The target is a DUF4325 domain-containing protein from Bacteroidota.

Target sequence: MTKLDNAVVEAKIIKAVDEIKNKLKIDAVVVNIEFCPGKFISSQILVTLMGRIADSLEVNIPENCYIFHDKKTLKQLTIKEAAQKLIKEAQNEK

Starting nanobody binder, numbered sequentially: QVQLQESGGGLVQAGGSLRLSCAASRSISSLILTNWYRQPPGMQRELVATIFAGGVISYADSVKGRFTISRDRARNTVYLQMNSLKPEDTGVYYCNAFDFNPEDFSVTEYWGQGTQVTVSS

In silico complex, binder last:
């Protein structure tokens, strides 16, 4: 089982979010590790992206885990923070 | 399928106000983003304001501080409140939105018919 690397997870999240941005023809934003997807994209779409990201990393994310928002601080997370949360919460593919 | 219908345009004197409405045939909470564009006489259509599904709002520099975009999820309507209107604000105003299908990851763009705004000196 491959250990999840921050840079690899960040790149996967960036790629998924950037694909949606391009389909939306949004030119005004840059999708980098400081970008907050939840400020721009609905949670229903981001949950769909989260599943896609988990599949590409060959991990499972618990059903109650949403990596783009912090319940405690009520903060929309940056991609860097979302990657850290994913790594913390991810489970090996069964 | 989404249908967008603008209303609220008309003739107003400089310094006046208008409120445009864009009614969607389906919940605007499911739309990725909603834009207002305008087309001044003899010019190309230009972006005026955007409200993203996540709540971020953006304005063209020419309208900042005078125009306010907002939404009413219960009525499936996005508004453009236009204050301190100037003759250069004259044009056809269009509502534009994007819808996302999670089953096939497709994105569809929708446009309203447009509503005329005329600001007299």
């Amino acid at each position: 089982m491959t250990k999840l690397d921050n840079a690899v997870v960040e790149a996967k999240i960036i790629k998924a979010v950037d694909e949606i941005k391009n389909k939306l023809k949004i030119d005004a934003v840059v999708v980098n590790i400081e970008f907050c997807p939840g400020k721009f994209i609905s949670s229903q779409i981001l949950v769909t992206l989260m599943g896609r990201i988990a599949d590409s990393l060959e991990v499972n994310i618990p059903e109650n885990c949403y990596i783009f928002h912090d319940k405690k601080t009520l903060k929309q997370l940056t991609i860097k923070e979302a990657a850290q949360k994913l790594i913390k919460e991810a489970q090996n593919e069964k | 399928q989404v249908q967008l219908q603008e209303s609220g345009g008309g003739l107003v004197q400089a310094g006046g106000s208008l409120r445009l409405s864009c009614a969607a045939s389906r919940s605007i909470s499911s739309l990725i983003l909603t834009n207002w564009y305008r087309q001044p006489p003899g010019m190309q259509r230009e972006l005026v304001a955007t409200i993203f599904a996540g709540g971020v709002i953006s304005y063209a520099d020419s309208v900042k501080g005078r125009f306010t975009i907002s939404r009413d999820r219960a009525r499936n309507t996005v508004y453009l409140q236009m204050n301190s209107l100037k003759p250069e604000d004259t044009g056809v105003y269009y509502c534009n939105a994007f819808d996302f299908n999670p089953e096939d990851f497709s994105v569809t763009e929708y446009w309203g018919q447009g509503t005329q705004v005329t600001v007299s000196s």

All structures and binding outcomes here are computational predictions, and none has been measured in an experiment.

If we introduce G54W in CDR2 of the starting binder, which has no reliable pose to read contacts from, should we expect improvement? No, expect a decline. The mutant's placement is also uncertain, so contacts cannot explain it.

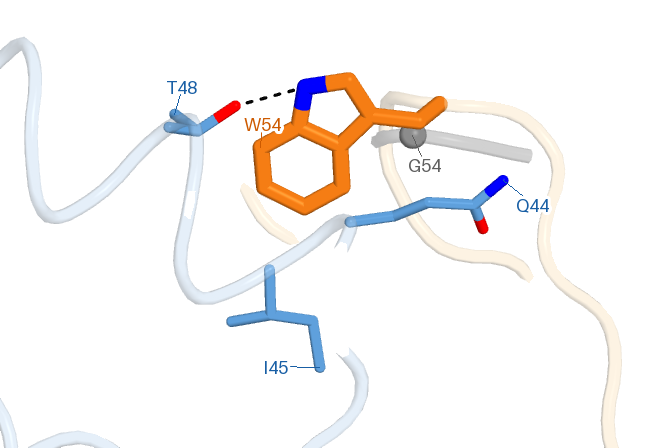
G54W near target Gln44, Ile45 and Thr48, with the old binder laid onto the new pose, the old residue gray, the new one orange and the target's residues blue. These views use one predicted model apiece and draw its polar contacts as dashes; the discussion ignores those that don't recur across predictions.

Does A53V, at a neighboring position with no established contacts, give better affinity than the baseline, still the starting design? No, predicted affinity is poorer. Again no dependable pose emerges to show why.

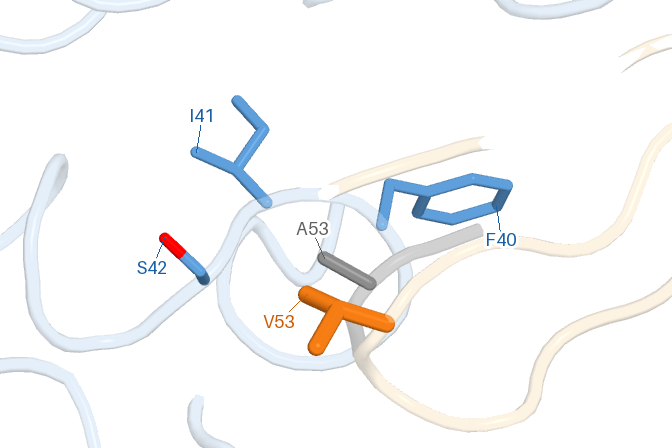
A53V with target Phe40, Ile41 and Ser42.

What is the binding outcome of F52W in CDR2 with P102I in CDR3, where neither old residue has known contacts? A large predicted improvement, and this mutant becomes the baseline. The binder now docks convincingly, with Trp52 against target Leu24, Ile26 and Phe40, while Ile102 grazes target Gln44 and Thr48. The broad indole plausibly anchors this hydrophobic patch, though the mutations are not tested separately here.

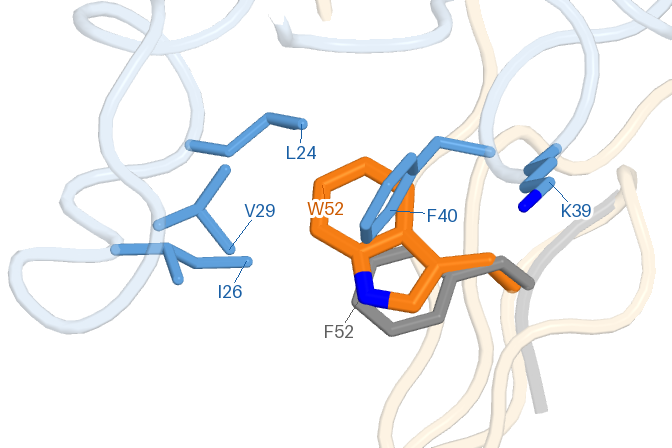
F52W with target Leu24, Ile26, Val29, Lys39 and Phe40.

Binder Val56 rests against target Lys39 and Phe40 and shares a backbone hydrogen bond with that lysine. Should we expect V56L to help? No, expect a steep decline. Leu56 keeps the bond and the Phe40 contact but loses the packing on Lys39. Valine branches close to the backbone, which may suit this strand-like pairing better.

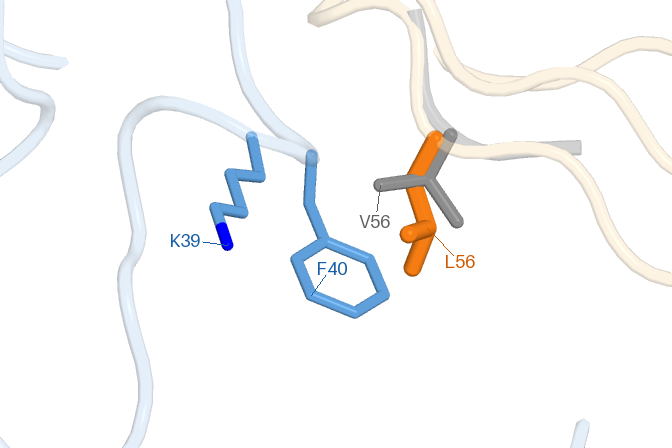
V56L with target Lys39 and Phe40.

Does pairing L33T with V56K beat the baseline, where Leu33 in CDR1 contacts target Leu24 and Ile26, and Val56 contacts target Lys39 and Phe40? No, predicted affinity is far poorer, and the pose becomes unreliable. Threonine offers less hydrophobic surface, and lysine brings a like charge near target Lys39. Either or both could be responsible.

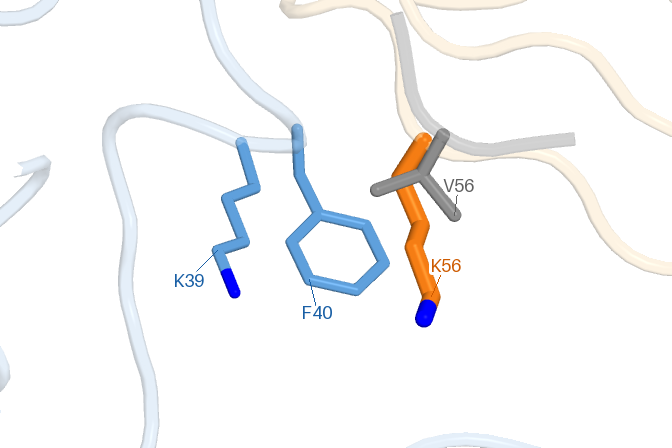
V56K with target Lys39 and Phe40.

In CDR3, Phe100 lies against target Ile20 and Ile45, and Val107 against target Lys23. What comes of F100M with V107Y? A predicted reduction in binding. Met100 keeps both partners and adds target Leu24, while Tyr107 retains the Lys23 contact and hydrogen-bonds to its backbone. Binder residues 102 and 103 also gain hydrogen bonds. These additions do not explain the decline.

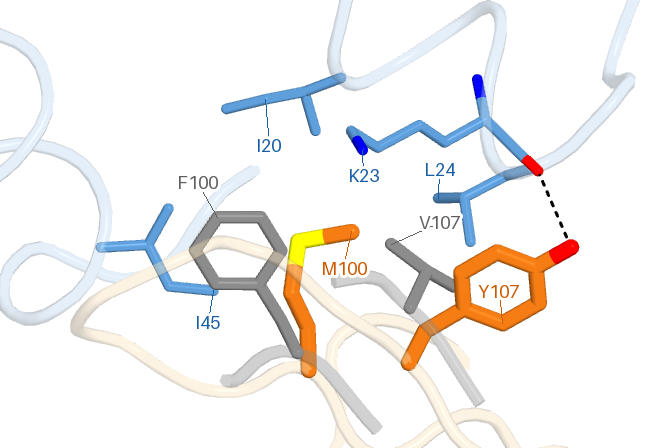
F100M and V107Y with target Ile20, Lys23, Leu24 and Ile45.

If we introduce L33F, replacing the leucine that meets target Leu24 and Ile26, should the binder improve? No, expect a sharp decline. The model no longer settles on a pose, perhaps because a rigid ring cannot fit the space leucine occupies.

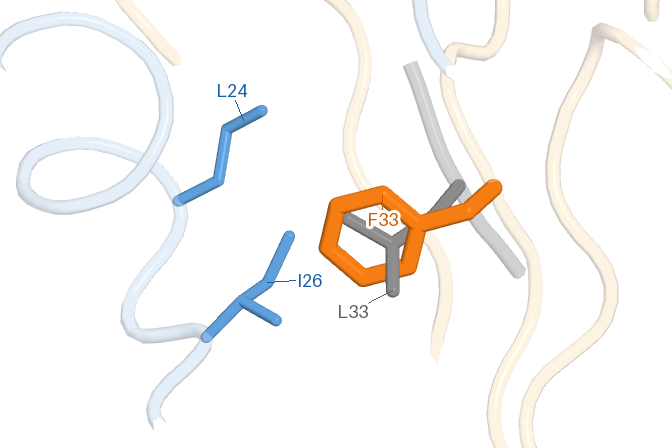
L33F with target Leu24 and Ile26.

Does L33R, at that same contact with target Leu24 and Ile26, give better affinity than the baseline? No, predicted affinity is poorer. Arg33 only brushes those residues. CDR3 gains hydrogen bonds to target Arg52, but binder Phe105 loses its hold on target Lys23, Thr48 and Leu49. Flexible arginine may fit more easily than phenylalanine, yet its charge is a poor match for this hydrophobic patch.

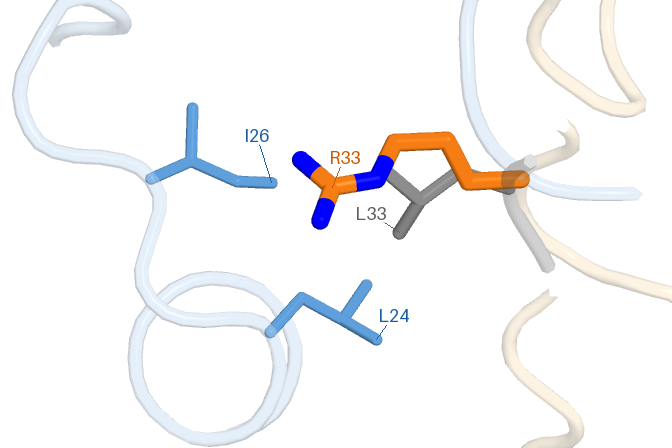
L33R with target Leu24 and Ile26.

Leu33 contacts target Leu24 and Ile26, while Phe105 covers target Thr48, Leu49 and Arg52 and makes a backbone hydrogen bond with target Lys23. What is the outcome of L33F with F105I? A large predicted reduction, with no trustworthy pose. L33F does this alone, so we learn only that Ile105 does not rescue it.

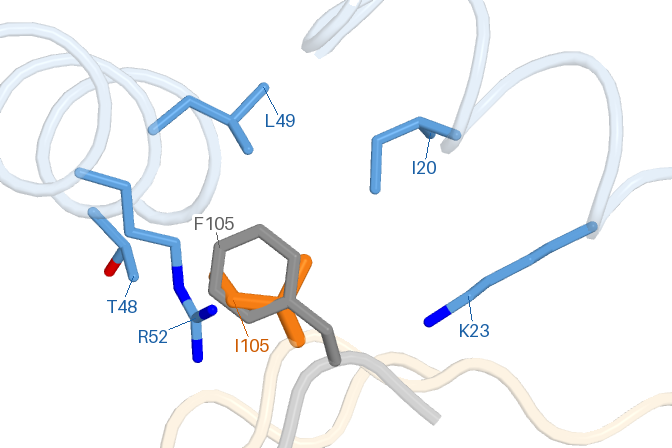
F105I with target Ile20, Lys23, Thr48, Leu49 and Arg52.

Binder Leu31 has no consistent target contact, and Ile102 grazes target Gln44 and Thr48. Should we expect a gain from L31F with I102P? Yes, improvement is expected, and both mutations enter the baseline. Phe31 lightly touches target Ile45, and the restored Pro102 skims Thr48. Binder Phe100 gains target Thr48, while Leu33 loses target Leu24. Proline may stiffen CDR3, but the credit cannot be divided. The pose survives without Ile102, which points to Trp52 as the earlier anchor.

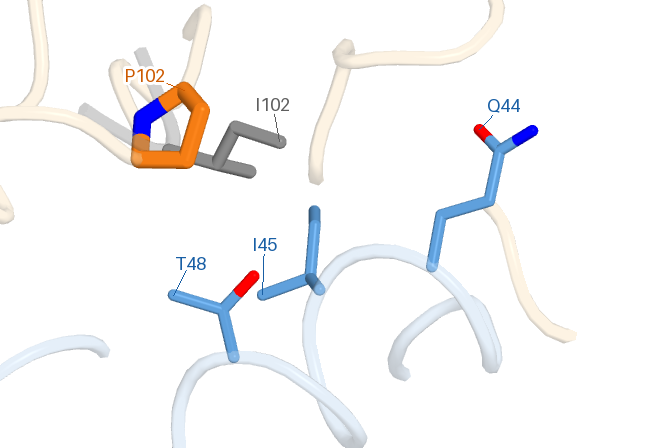
I102P with target Gln44, Ile45 and Thr48.

Does S106A, where the serine just brushes target Lys23, improve on the new baseline? No, predicted affinity is about equal, so serine stays. Ala106 makes no lasting contact, though binder Phe98 and Glu109 now meet target Lys25. The hydroxyl appears dispensable.

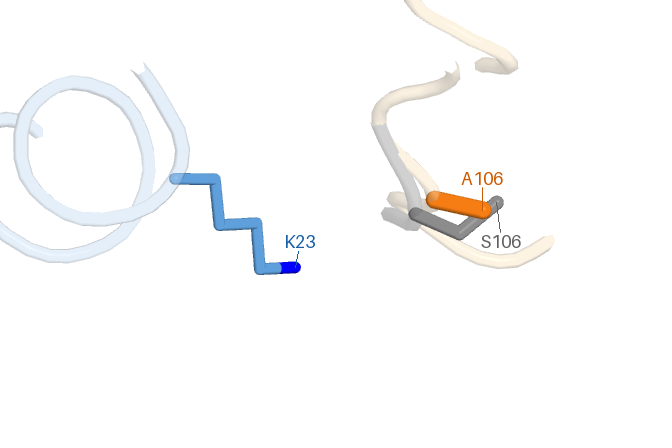
S106A with target Lys23.

What is the binding outcome of F105Y, whose original ring covers target Thr48, Leu49 and Arg52? No meaningful shift is predicted, and the baseline stands. Tyr105 keeps those contacts and the backbone hydrogen bond with target Lys23, suggesting that the added hydroxyl is tolerated but contributes little.

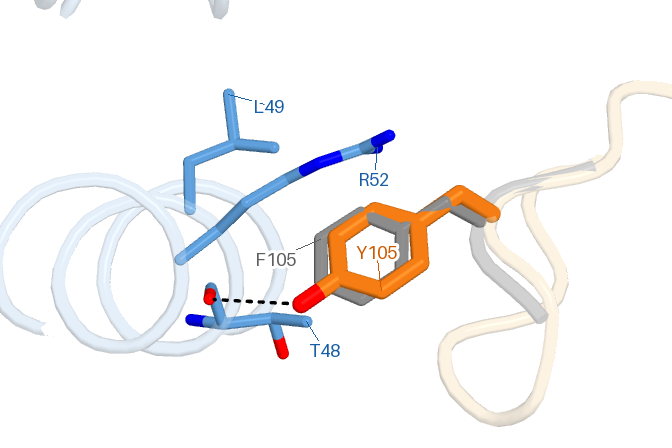
F105Y with target Thr48, Leu49 and Arg52.

If F100V replaces the ring now touching target Ile20, Ile45 and Thr48, should we expect improvement? No, expect no meaningful change, so Phe100 remains. Val100 keeps only Ile45, but binder Ile32 reaches target Ile41, and Pro102 settles against target Gln44 and Ile45. These neighbors may compensate for the smaller side chain.

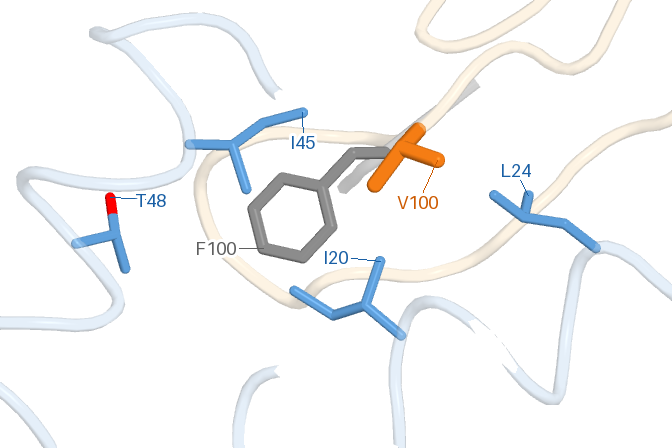
F100V with target Ile20, Leu24, Ile45 and Thr48.

Does N96S, at a residue with no regular target contact, give better affinity than the baseline? No, computed affinity is about the same, and the mutation is not kept. Ser96 also stays clear of the target, which probably explains the result, despite added contacts from binder Trp52 to target Ile26 and from Phe98 to target Lys25.

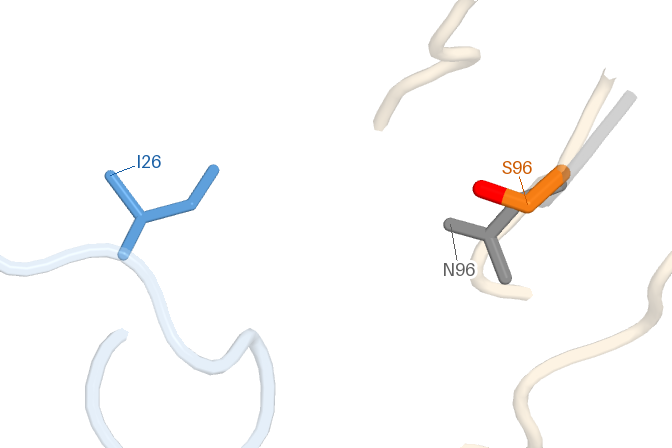
N96S with target Ile26.

Gly54 shares a backbone hydrogen bond with target Phe40, and Phe100 contacts target Ile20, Ile45 and Thr48. What comes of G54M with F100L? A predicted reduction in binding. Met54 keeps the bond and spreads over target Lys39 through Ser42, but binder Ala53 loses its contact with Ser42, and Leu100 retains only Ile45. Since valine is tolerated at 100 and tryptophan at 54 hurts the starting design, bulk at 54 is the likelier cause, though it is not isolated here.

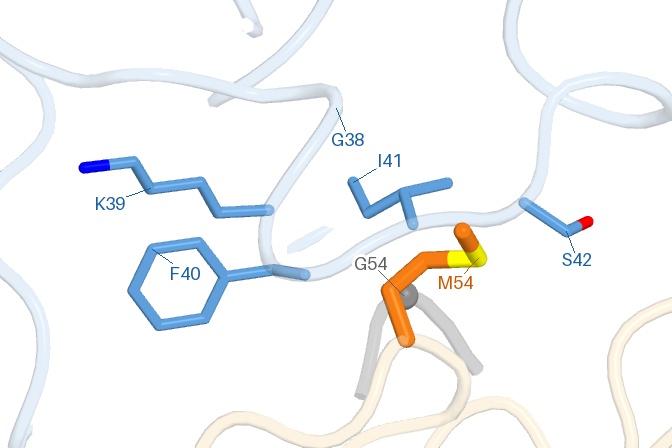
G54M with target Gly38, Lys39, Phe40, Ile41 and Ser42.

If we introduce V56G, removing the side chain that rests on target Lys39 and Phe40, should the binder improve? No, expect a large decline. The backbone hydrogen bond with Lys39 persists, but both packing contacts vanish. Together with the leucine result, this suggests that the site needs a side chain of valine's particular shape.

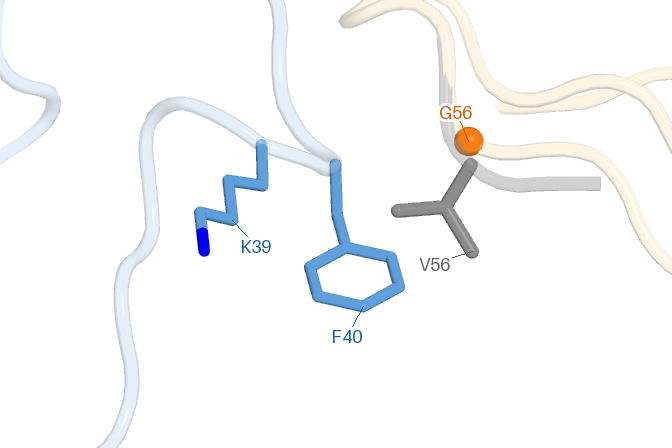
V56G with target Lys39 and Phe40.

Binder Ala53 touches target Ser42 and forms a backbone hydrogen bond with target Phe40. Does A53S give better affinity than the baseline? Yes, predicted affinity is better, and the mutation is kept. Ser53 preserves both interactions and adds a hydrogen bond to the Ser42 backbone, while binder Trp52 gains target Ile41. A small hydroxyl seems to suit this polar spot, whereas bulkier, nonpolar valine hurts the starting design.

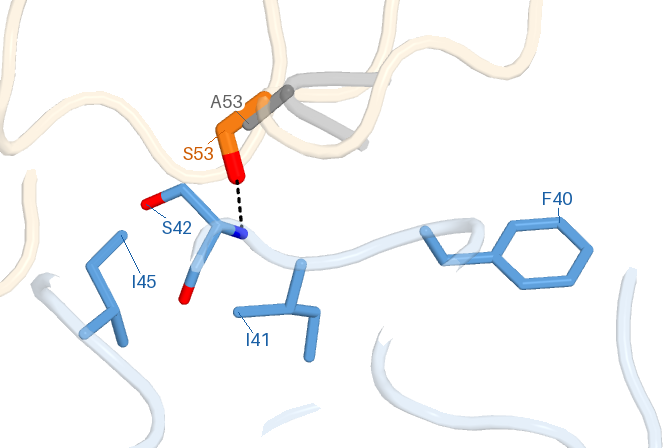
A53S with target Phe40, Ile41, Ser42 and Ile45.

The best design overall carries L31F, F52W and A53S, with position 102 back at proline. It has a confidently modeled interface and is predicted to bind far better than the start.

Final binder sequence: QVQLQESGGGLVQAGGSLRLSCAASRSISSFILTNWYRQPPGMQRELVATIWSGGVISYADSVKGRFTISRDRARNTVYLQMNSLKPEDTGVYYCNAFDFNPEDFSVTEYWGQGTQVTVSS

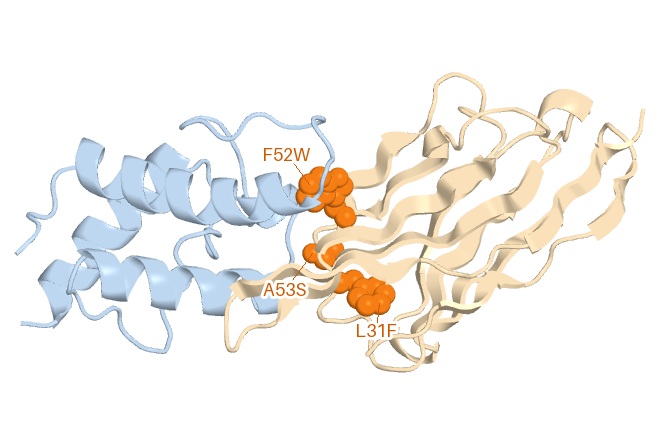
The whole final complex, with the target pale blue, the binder pale orange and the side chains that differ from the start as orange spheres.

What does this target want from a binder? The predictions favor a hydrophobic center, with binder Trp52 against target Leu24, Val29, Phe40 and Ile41, and Leu33 against target Leu24 and Ile26. Beside it, CDR2 pairs with the backbone of target Lys39 and Phe40, and does best with a small hydrogen-bonding serine at 53, glycine at 54 and compact valine at 56.

In CDR3, phenylalanine or tyrosine at 105 suits target Thr48, Leu49 and Arg52. Position 100 meets target Ile45 and accepts phenylalanine or valine, while binder Val107 rests on target Lys23 and Glu109 forms a salt bridge with target Lys25. Phe31 and Pro102 are favored as a pair, and the substitutions tried at 96 and 106 matter little.

The models argue against a ring or positive charge at 33, against lengthening or removing the side chain at 56, and more tentatively against bulk at 53 and 54. Extra contacts alone do not ensure better predicted binding.